Client: The target is a bacterial 8-oxo-dGTP diphosphatase: MRRAEVYRFGLTNFRVVNAFLENAEGKLWIPRRTAEKKLIPLGLDTSMGGHVKSGETYEEAFARELQEELGLELMNVNWNEIGYLSPHMDGVTAFMKVYRIEMDSTPPYNRHDFIEAFWLTPKEIRKKLNEGDCGKDDLSRLLDRFYGD

The starting minibinder is: SSEEEEEYRREARKALKKMRKVFEKFEEKSDAGEKVSGLALKLLSMMKELSRKFPDDPEAAALSAEVYEAIK

The predicted pose of the binder on its target:
């Protein structure tokens, strides 16, 4: 399968999903990874993210990760896809779909994944990253793409 | 051309072999309770390059998925 066809179909690609929870005030729910994480321990992350398993669609992975990390059922939340990104076009780590969830309350998040979280505007997130917090690798790029000032 | 495809596959095999060696080191240190954050970042960088250079290689996708689950 040629590279262009791989982008269209995504059949053999390493694929991930990411999401942002956004409240009515325009703040994003931004968790801090636990100290036990191998990658970027104690760093800031997107609201939810994970690998799309073989045989899953992006939406199936989104629903599964939403339940696993945030304790939420996809059928009970207002959501939409906000973008599709690729390593070639966008410099991200994997082929990915990015989702937005409208939500005003803190989800019952998995304490094995996150130790704390904040409701922050995109500007406030950038400030934390500039003042010494580390971000998971695609966080800044996704903020710039979808929540640029 | 078939020469370009053979070189592509050879380069993919080489990249996969390199990443497997780093992943084995990560696993050894992780099992020993040692710090692995530097190796995790190195592996993430290698996965990014595999996705860029070899997007249609199913073995690259499979290894990347395995590594991602271990380092996340």
């Amino acid at each position: 399968m040629r590279r262009a066809e791989v982008y269209r179909f995504g059949l053999t690609n390493f694929r991930v999903v990411n999401a942002f929870l956004e409240n009515a005030e325009g703040k994003l729910w931004i968790p801090r990874r636990t100290a036990e994480k191998k990658l970027i321990p104690l760093g800031l992350d997107t609201s939810m993210g994970g690998h799309v398993k073989s045989g899953e669609t992006y939406e199936e992975a989104f629903a599964r990760e939403l339940q696993e990390e945030l304790g939420l059922e996809l059928m009970n939340v207002n959501w939409n896809e906000i973008g599709y990104l690729s390593p070639h076009m966008d410099g991200v780590t994997a082929f990915m779909k990015v989702y937005r969830i409208e939500m005003d309350s803190t989800p019952p998040y998995n304490r094995h994944d996150f130790i704390e979280a904040f409701w922050l505007t995109p500007k406030e997130i950038r400030k934390k990253l500039n003042e010494g917090d580390c971000g998971k690798d695609d966080l800044s790029r996704l903020l710039d793409r979808f929540y640029g000032d | 051309s078939s020469e370009e495809e053979e070189e592509y596959r050879r380069e993919a095999r080489k990249a996969l072999k390199k990443m497997r060696k780093v992943f084995e080191k990560f696993e050894e240190k992780s099992d020993a309770g040692e710090k692995v954050s530097g190796l995790a970042l190195k592996l993430l960088s290698m996965m990014k390059e595999l996705s860029r250079k070899f997007p249609d290689d199913p073995e690259a996708a499979a290894l990347s998925a395995e590594v991602y689950e271990a380092i996340k």

Consultant: All structures and outcomes here are computed, with each predicted interface assessed and nothing measured.

Client: The first step is R52Q in the binder's helix 2, where the arginine grazes target P87 and H88. What happens?

Consultant: Predicted binding is improved, making this the current lead. Q52 rests on P87 and hydrogen-bonds to its backbone, so the shorter, neutral side chain probably fits better. Binder E5 and K53 also gain links to target R3 and Y7.

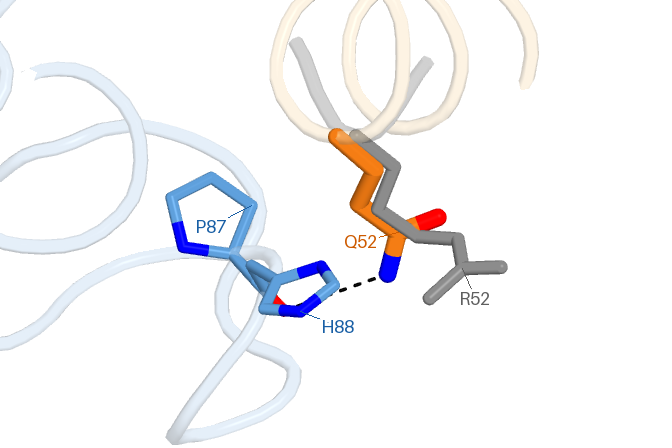
R52Q beside target P87 and H88, with the old side chain gray, the new one orange and target residues blue. Dashes in these pictures mark polar contacts in a single prediction; the text counts only contacts that most of the models share.

Client: Next come Y8M in helix 1, V36A in a loop, and Q52N. The old residues meet target R3, K38 and P87, respectively.

Consultant: Together they reduce predicted binding. M8 and A36 make no steady contact, and N52 loses the hydrogen bond, perhaps being too short. These losses may outweigh a new bond from binder S30 to target K38.

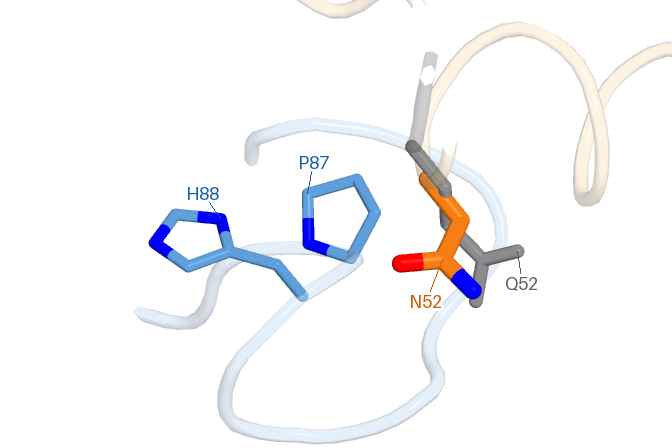
Q52N beside target P87 and H88.

Client: What about S51Y in helix 2, where the serine lies against target P87?

Consultant: Predicted binding is greatly reduced, and no reliable bound arrangement emerges. An aromatic ring is probably too bulky for the serine's space.

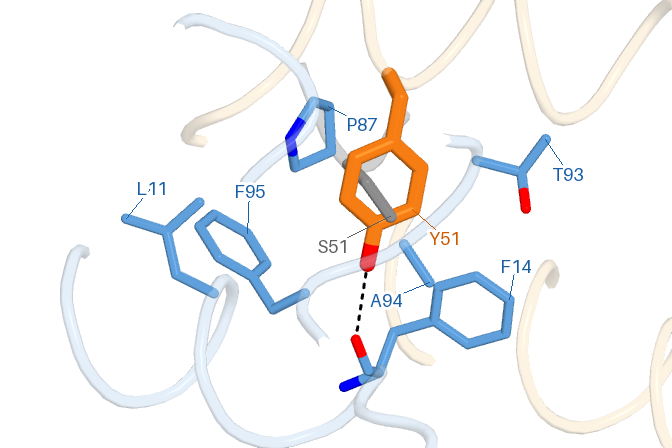
S51Y near target F14, P87 and F95.

Client: And L41F, S51D and K72L? L41 in helix 2 touches target L39, S51 meets target P87, and terminal K72 brushes target R33 and K37 through L39.

Consultant: The trio sharply reduces predicted binding, leaving the binder's placement uncertain. A charge beside the proline or extra bulk at position 41 could be responsible.

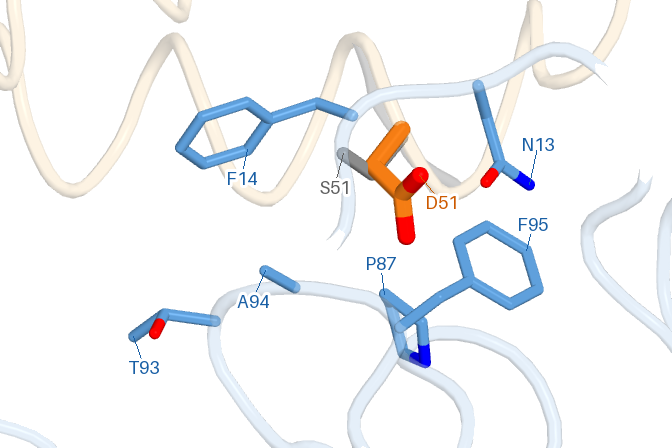
S51D near target F14, P87 and T93, overlaid on the earlier pose.

Client: How does K48S fare? This helix 2 lysine lies along target G91, V92 and T93 and hydrogen-bonds to the G91 backbone, though target R141 is nearby with the same charge.

Consultant: Predicted binding is reduced. Serine touches only T93, and binder Q52 loses its bond to target P87. Lysine's reach and hydrogen bond apparently outweigh any repulsion.

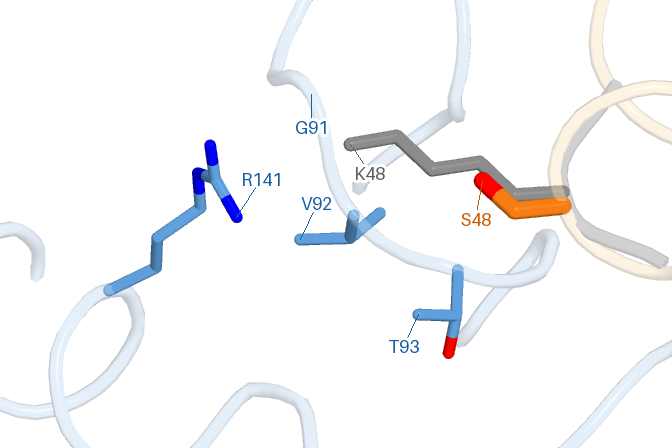
K48S with target G91, V92, T93 and R141.

Client: Consider L44I with A70M. L44 in helix 2 contacts target L39, T93 and D137, while A70 in helix 3 skims target K38.

Consultant: This pair reduces predicted binding. I44 loses T93, and M70 adds no firm contact. Branching nearer the backbone may cost position 44 some reach.

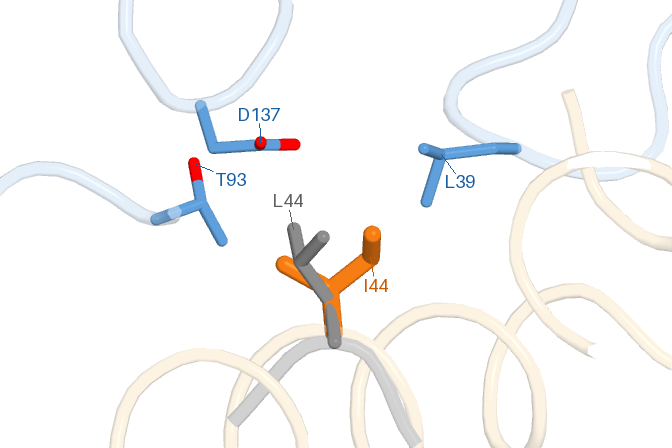
L44I with target L39, T93 and D137.

Client: What if K48S comes with P55I and A70D? K48 bonds to target G91, loop residue P55 sits against target V6, Y7 and F95, and A70 grazes target K38.

Consultant: Predicted binding is heavily reduced, with no dependable docking. The result is worse than K48S alone, so the other substitutions probably add harm, possibly by loosening the proline's loop.

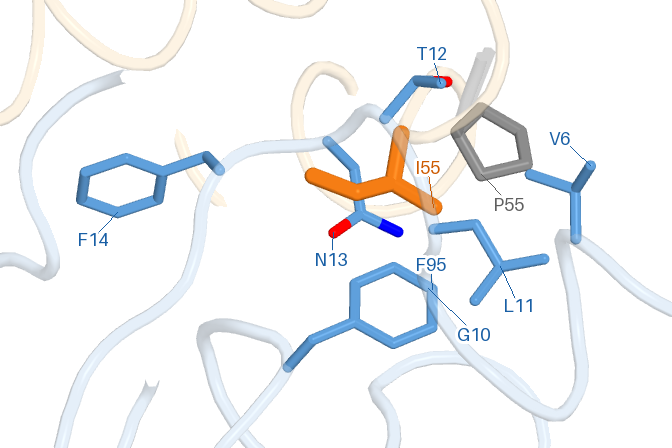
P55I near target V6, N13 and F95, overlaid on the earlier pose.

Client: Then Y8L and S64D? Y8 leans on target R3, and S64 in helix 3 on target F14.

Consultant: There is a large reduction in predicted binding. L8 lets go of R3, and binder E5 loses its salt bridge there. D64 still touches F14, but a carboxylate likely suits that nonpolar ring poorly.

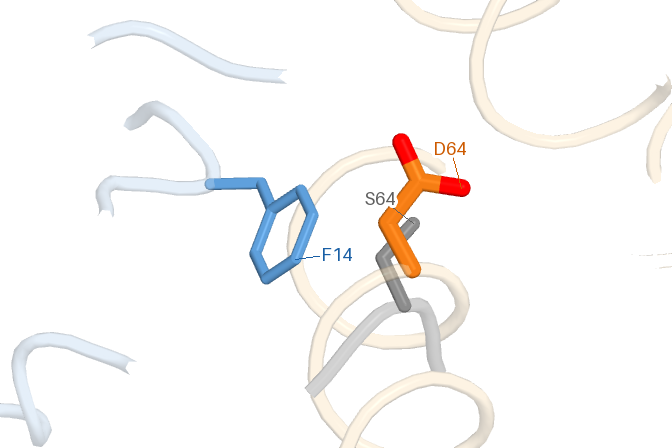
S64D against target F14.

Client: How about Y8K with E69Q? Y8 contacts target R3, and E69 in helix 3 lightly touches target H51.

Consultant: Predicted binding is reduced. Q69 remains peripheral, while K8 has no lasting contact. As in the other steps replacing Y8, binder links to target R3, V6 and Y7 disappear, suggesting the tyrosine helps seat this edge.

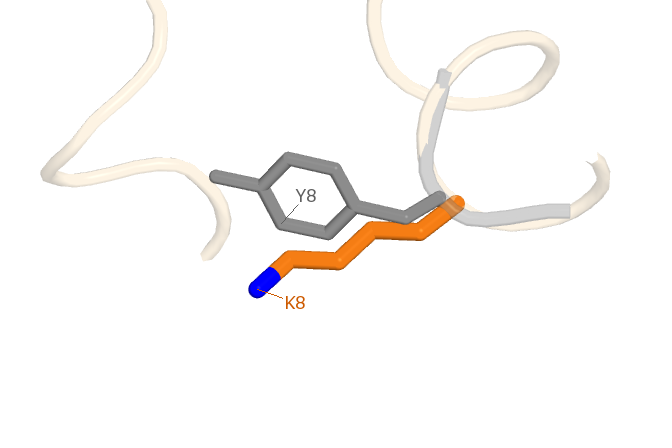
Y8K, with the old binder overlaid on the new pose and no target residue close enough to draw.

Client: Take F26I, M47L and Y68K. F26 in helix 1 meets target K38, and M47 in helix 2 meets target F14. Y68 in helix 3 contacts target F14 and H51 and hydrogen-bonds to target K136.

Consultant: The combination greatly reduces predicted binding, and the complex cannot be modelled with confidence. Losing two aromatic rings and placing a positive charge near K136 are plausible causes.

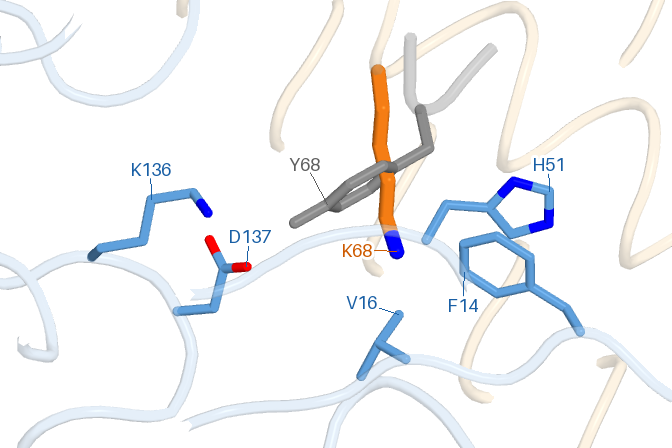
Y68K near target F14, H51 and K136, overlaid on the earlier pose.

Client: What do S30D and D56G do? S30 in helix 1 grazes target K38, and loop residue D56 rests on target V6.

Consultant: They improve predicted binding, and both pass into the current lead. D30 forms a salt bridge with K38, while the G56 backbone hydrogen-bonds to target N13, perhaps helped by glycine's flexibility. Either could drive the gain, which comes despite lost links to target R3 and Y7.

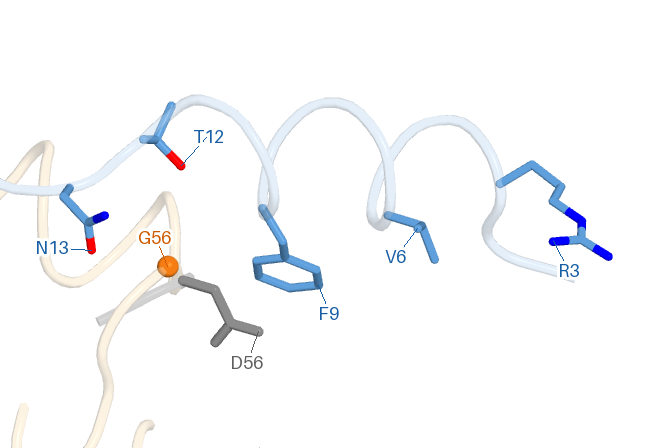
D56G near target V6, T12 and N13.

Client: Now D30Q, P58V and Y68E. D30 pairs with target K38, P58 in helix 3 brushes target T12, and Y68 engages target F14, H51 and K136.

Consultant: Predicted binding is severely reduced, without a trustworthy pose. Glutamine cannot form the salt bridge, and glutamate, though opposite in charge to K136, probably cannot replace the ring's packing.

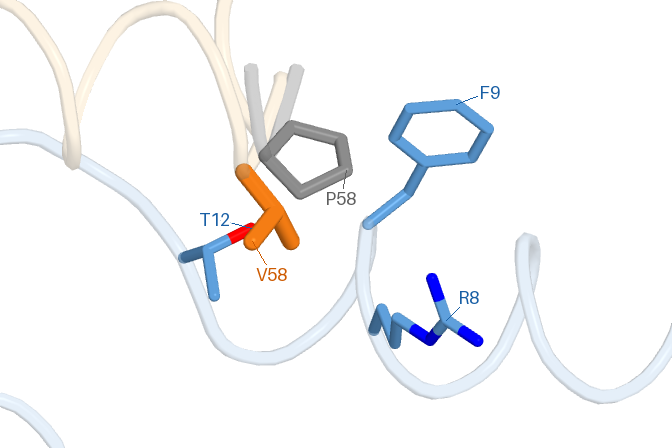
P58V near target R8, F9 and T12, overlaid on the earlier pose.

Client: And K48L with D57E? K48 spans target G91 to T93, and loop residue D57 skims target T12.

Consultant: These reduce predicted binding. E57 stays marginal, and L48 only brushes the lysine's partners, losing the hydrogen bond. Hydrophobicity alone seems insufficient here, even with new binder contacts to target H88.

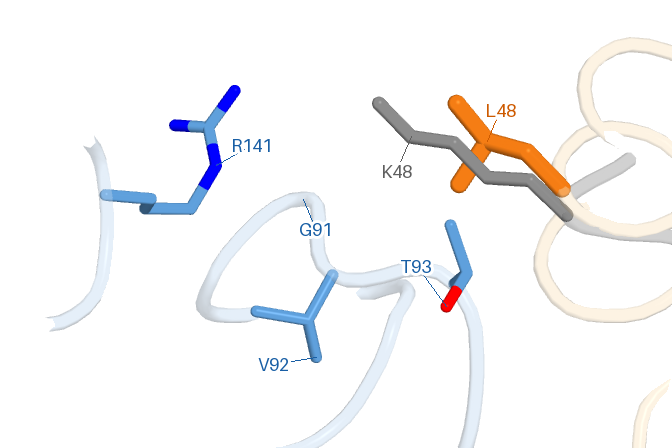
K48L with target G91, V92, T93 and R141.

Client: What of A40Y, P55L and D57Y? A40 in helix 2 touches target L39, P55 now only grazes target N13 and F95, and D57 grazes target T12.

Consultant: Predicted binding is much reduced. Y40 bonds to target D137 and L55 settles against N13 and F95, while Y57 finds no steady partner. However, binder V36, L41 and L44 lose contacts with target K38 or L39, so Y40 may wedge that region apart.

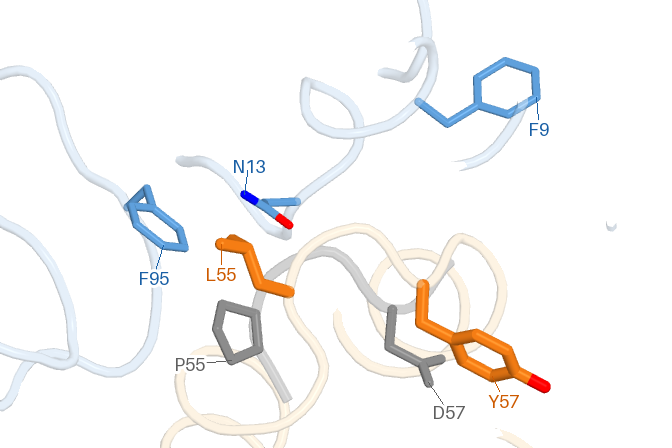
P55L and D57Y with target F9, N13 and F95.

Client: Suppose we combine L44F, D57N and I71M. L44 meets target L39, T93 and D137, D57 brushes target T12, and I71 in helix 3 shares a backbone hydrogen bond with target L39.

Consultant: The result is reduced predicted binding. F44 and N57 keep the same partners, and M71's backbone bond shifts to target K38. The contacts offer no clear explanation.

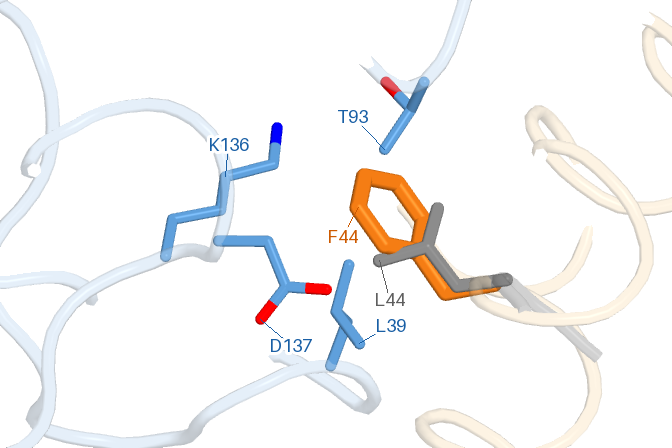
L44F with target L39, T93, K136 and D137.

Client: How do V36E, K48W and Y68S fare? The old residues contact target K38, G91 through T93, and F14, H51 and K136, respectively.

Consultant: They reduce predicted binding substantially, and no convincing complex forms. Tryptophan lacks the lysine's amine and serine lacks the tyrosine's ring, so two anchors probably go together.

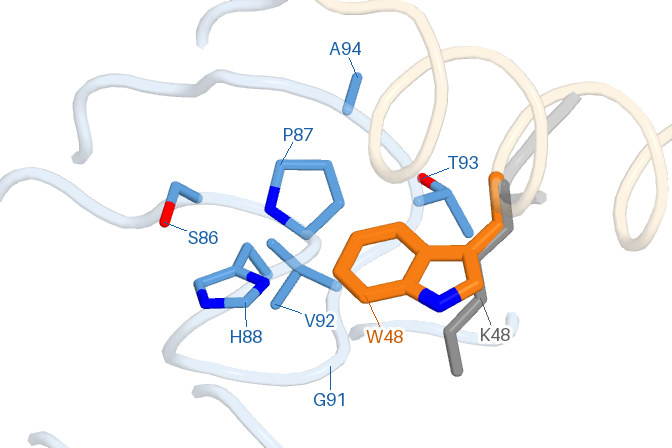
K48W near target H88, G91 and T93, overlaid on the earlier pose.

Client: What about K48N and S51T? K48 bonds to target G91, and S51 sits against target P87.

Consultant: Predicted binding is strongly reduced. N48 reaches only target T93, likely being too short for G91. T51 retains P87, so whether its added methyl hurts is unclear.

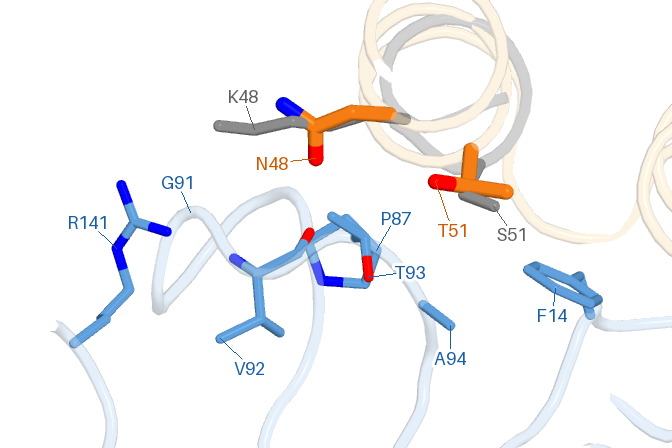
K48N and S51T near target P87, G91 and T93.

Client: And M47I, Q52I and E59K? M47 touches target F14, Q52 bonds to target P87, and E59 in helix 3 has no steady partner.

Consultant: This set improves predicted binding and becomes the current lead. I47 keeps F14, which binder A65 now also touches, and K59 makes no steady contact. I52 gives up the hydrogen bond but lies against target P87 and H88. Better nonpolar packing may explain the gain, though no substitution is isolated.

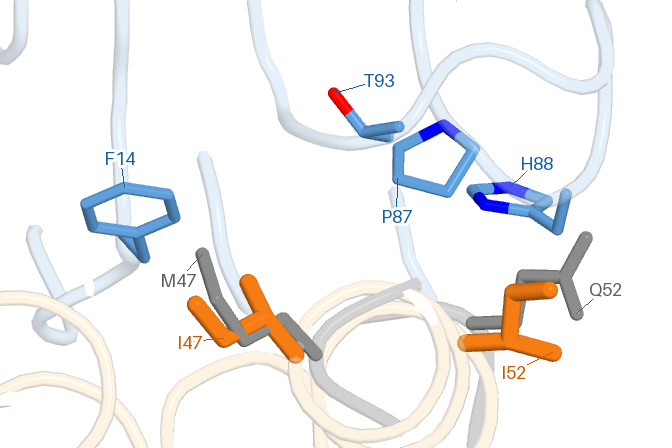
Q52I and M47I with target F14, P87, H88 and T93.

Client: Which design is best overall?

Consultant: That one, with a confidently modelled interface and predicted binding greatly improved over the start. It carries S30D, M47I, R52I, D56G and E59K: SSEEEEEYRREARKALKKMRKVFEKFEEKDDAGEKVSGLALKLLSMIKELSIKFPGDPKAAALSAEVYEAIK

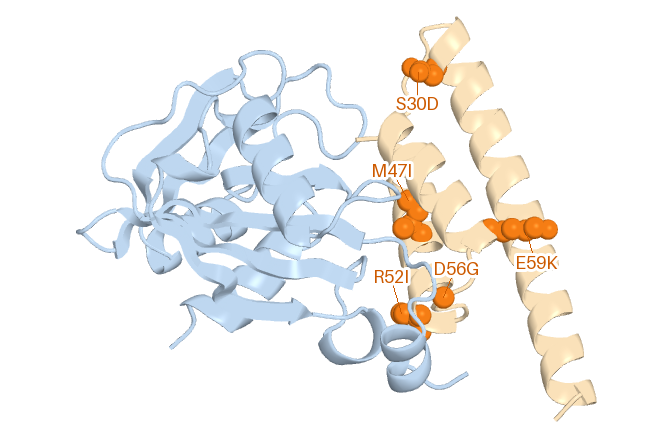
The final complex, target pale blue and binder pale orange, with side chains that differ from the start as orange spheres.

Client: So what does this target want from a binder?

Consultant: The predictions favor nonpolar packing secured by a few polar links. Binder A40, L41 and L44 cover target L39, while F26, V36 and acidic D30 surround target K38. Binder I47, small S64 and A65, and aromatic Y68 cover target F14, with Y68 also reaching target H51 and K136.

They favor lysine at binder position 48 to reach target G91, and serine at 51 and isoleucine or glutamine at 52 against target P87. Backbone bonds from binder G56 to target T12 and N13, and from binder I71 to target L39, hold the edges.

They disfavor shortening K48 or enlarging S51 to tyrosine. Less certainly, since these substitutions come in groups, they argue against bulk at binder position 40, acids at 51 or 64, and losing the ring at 68.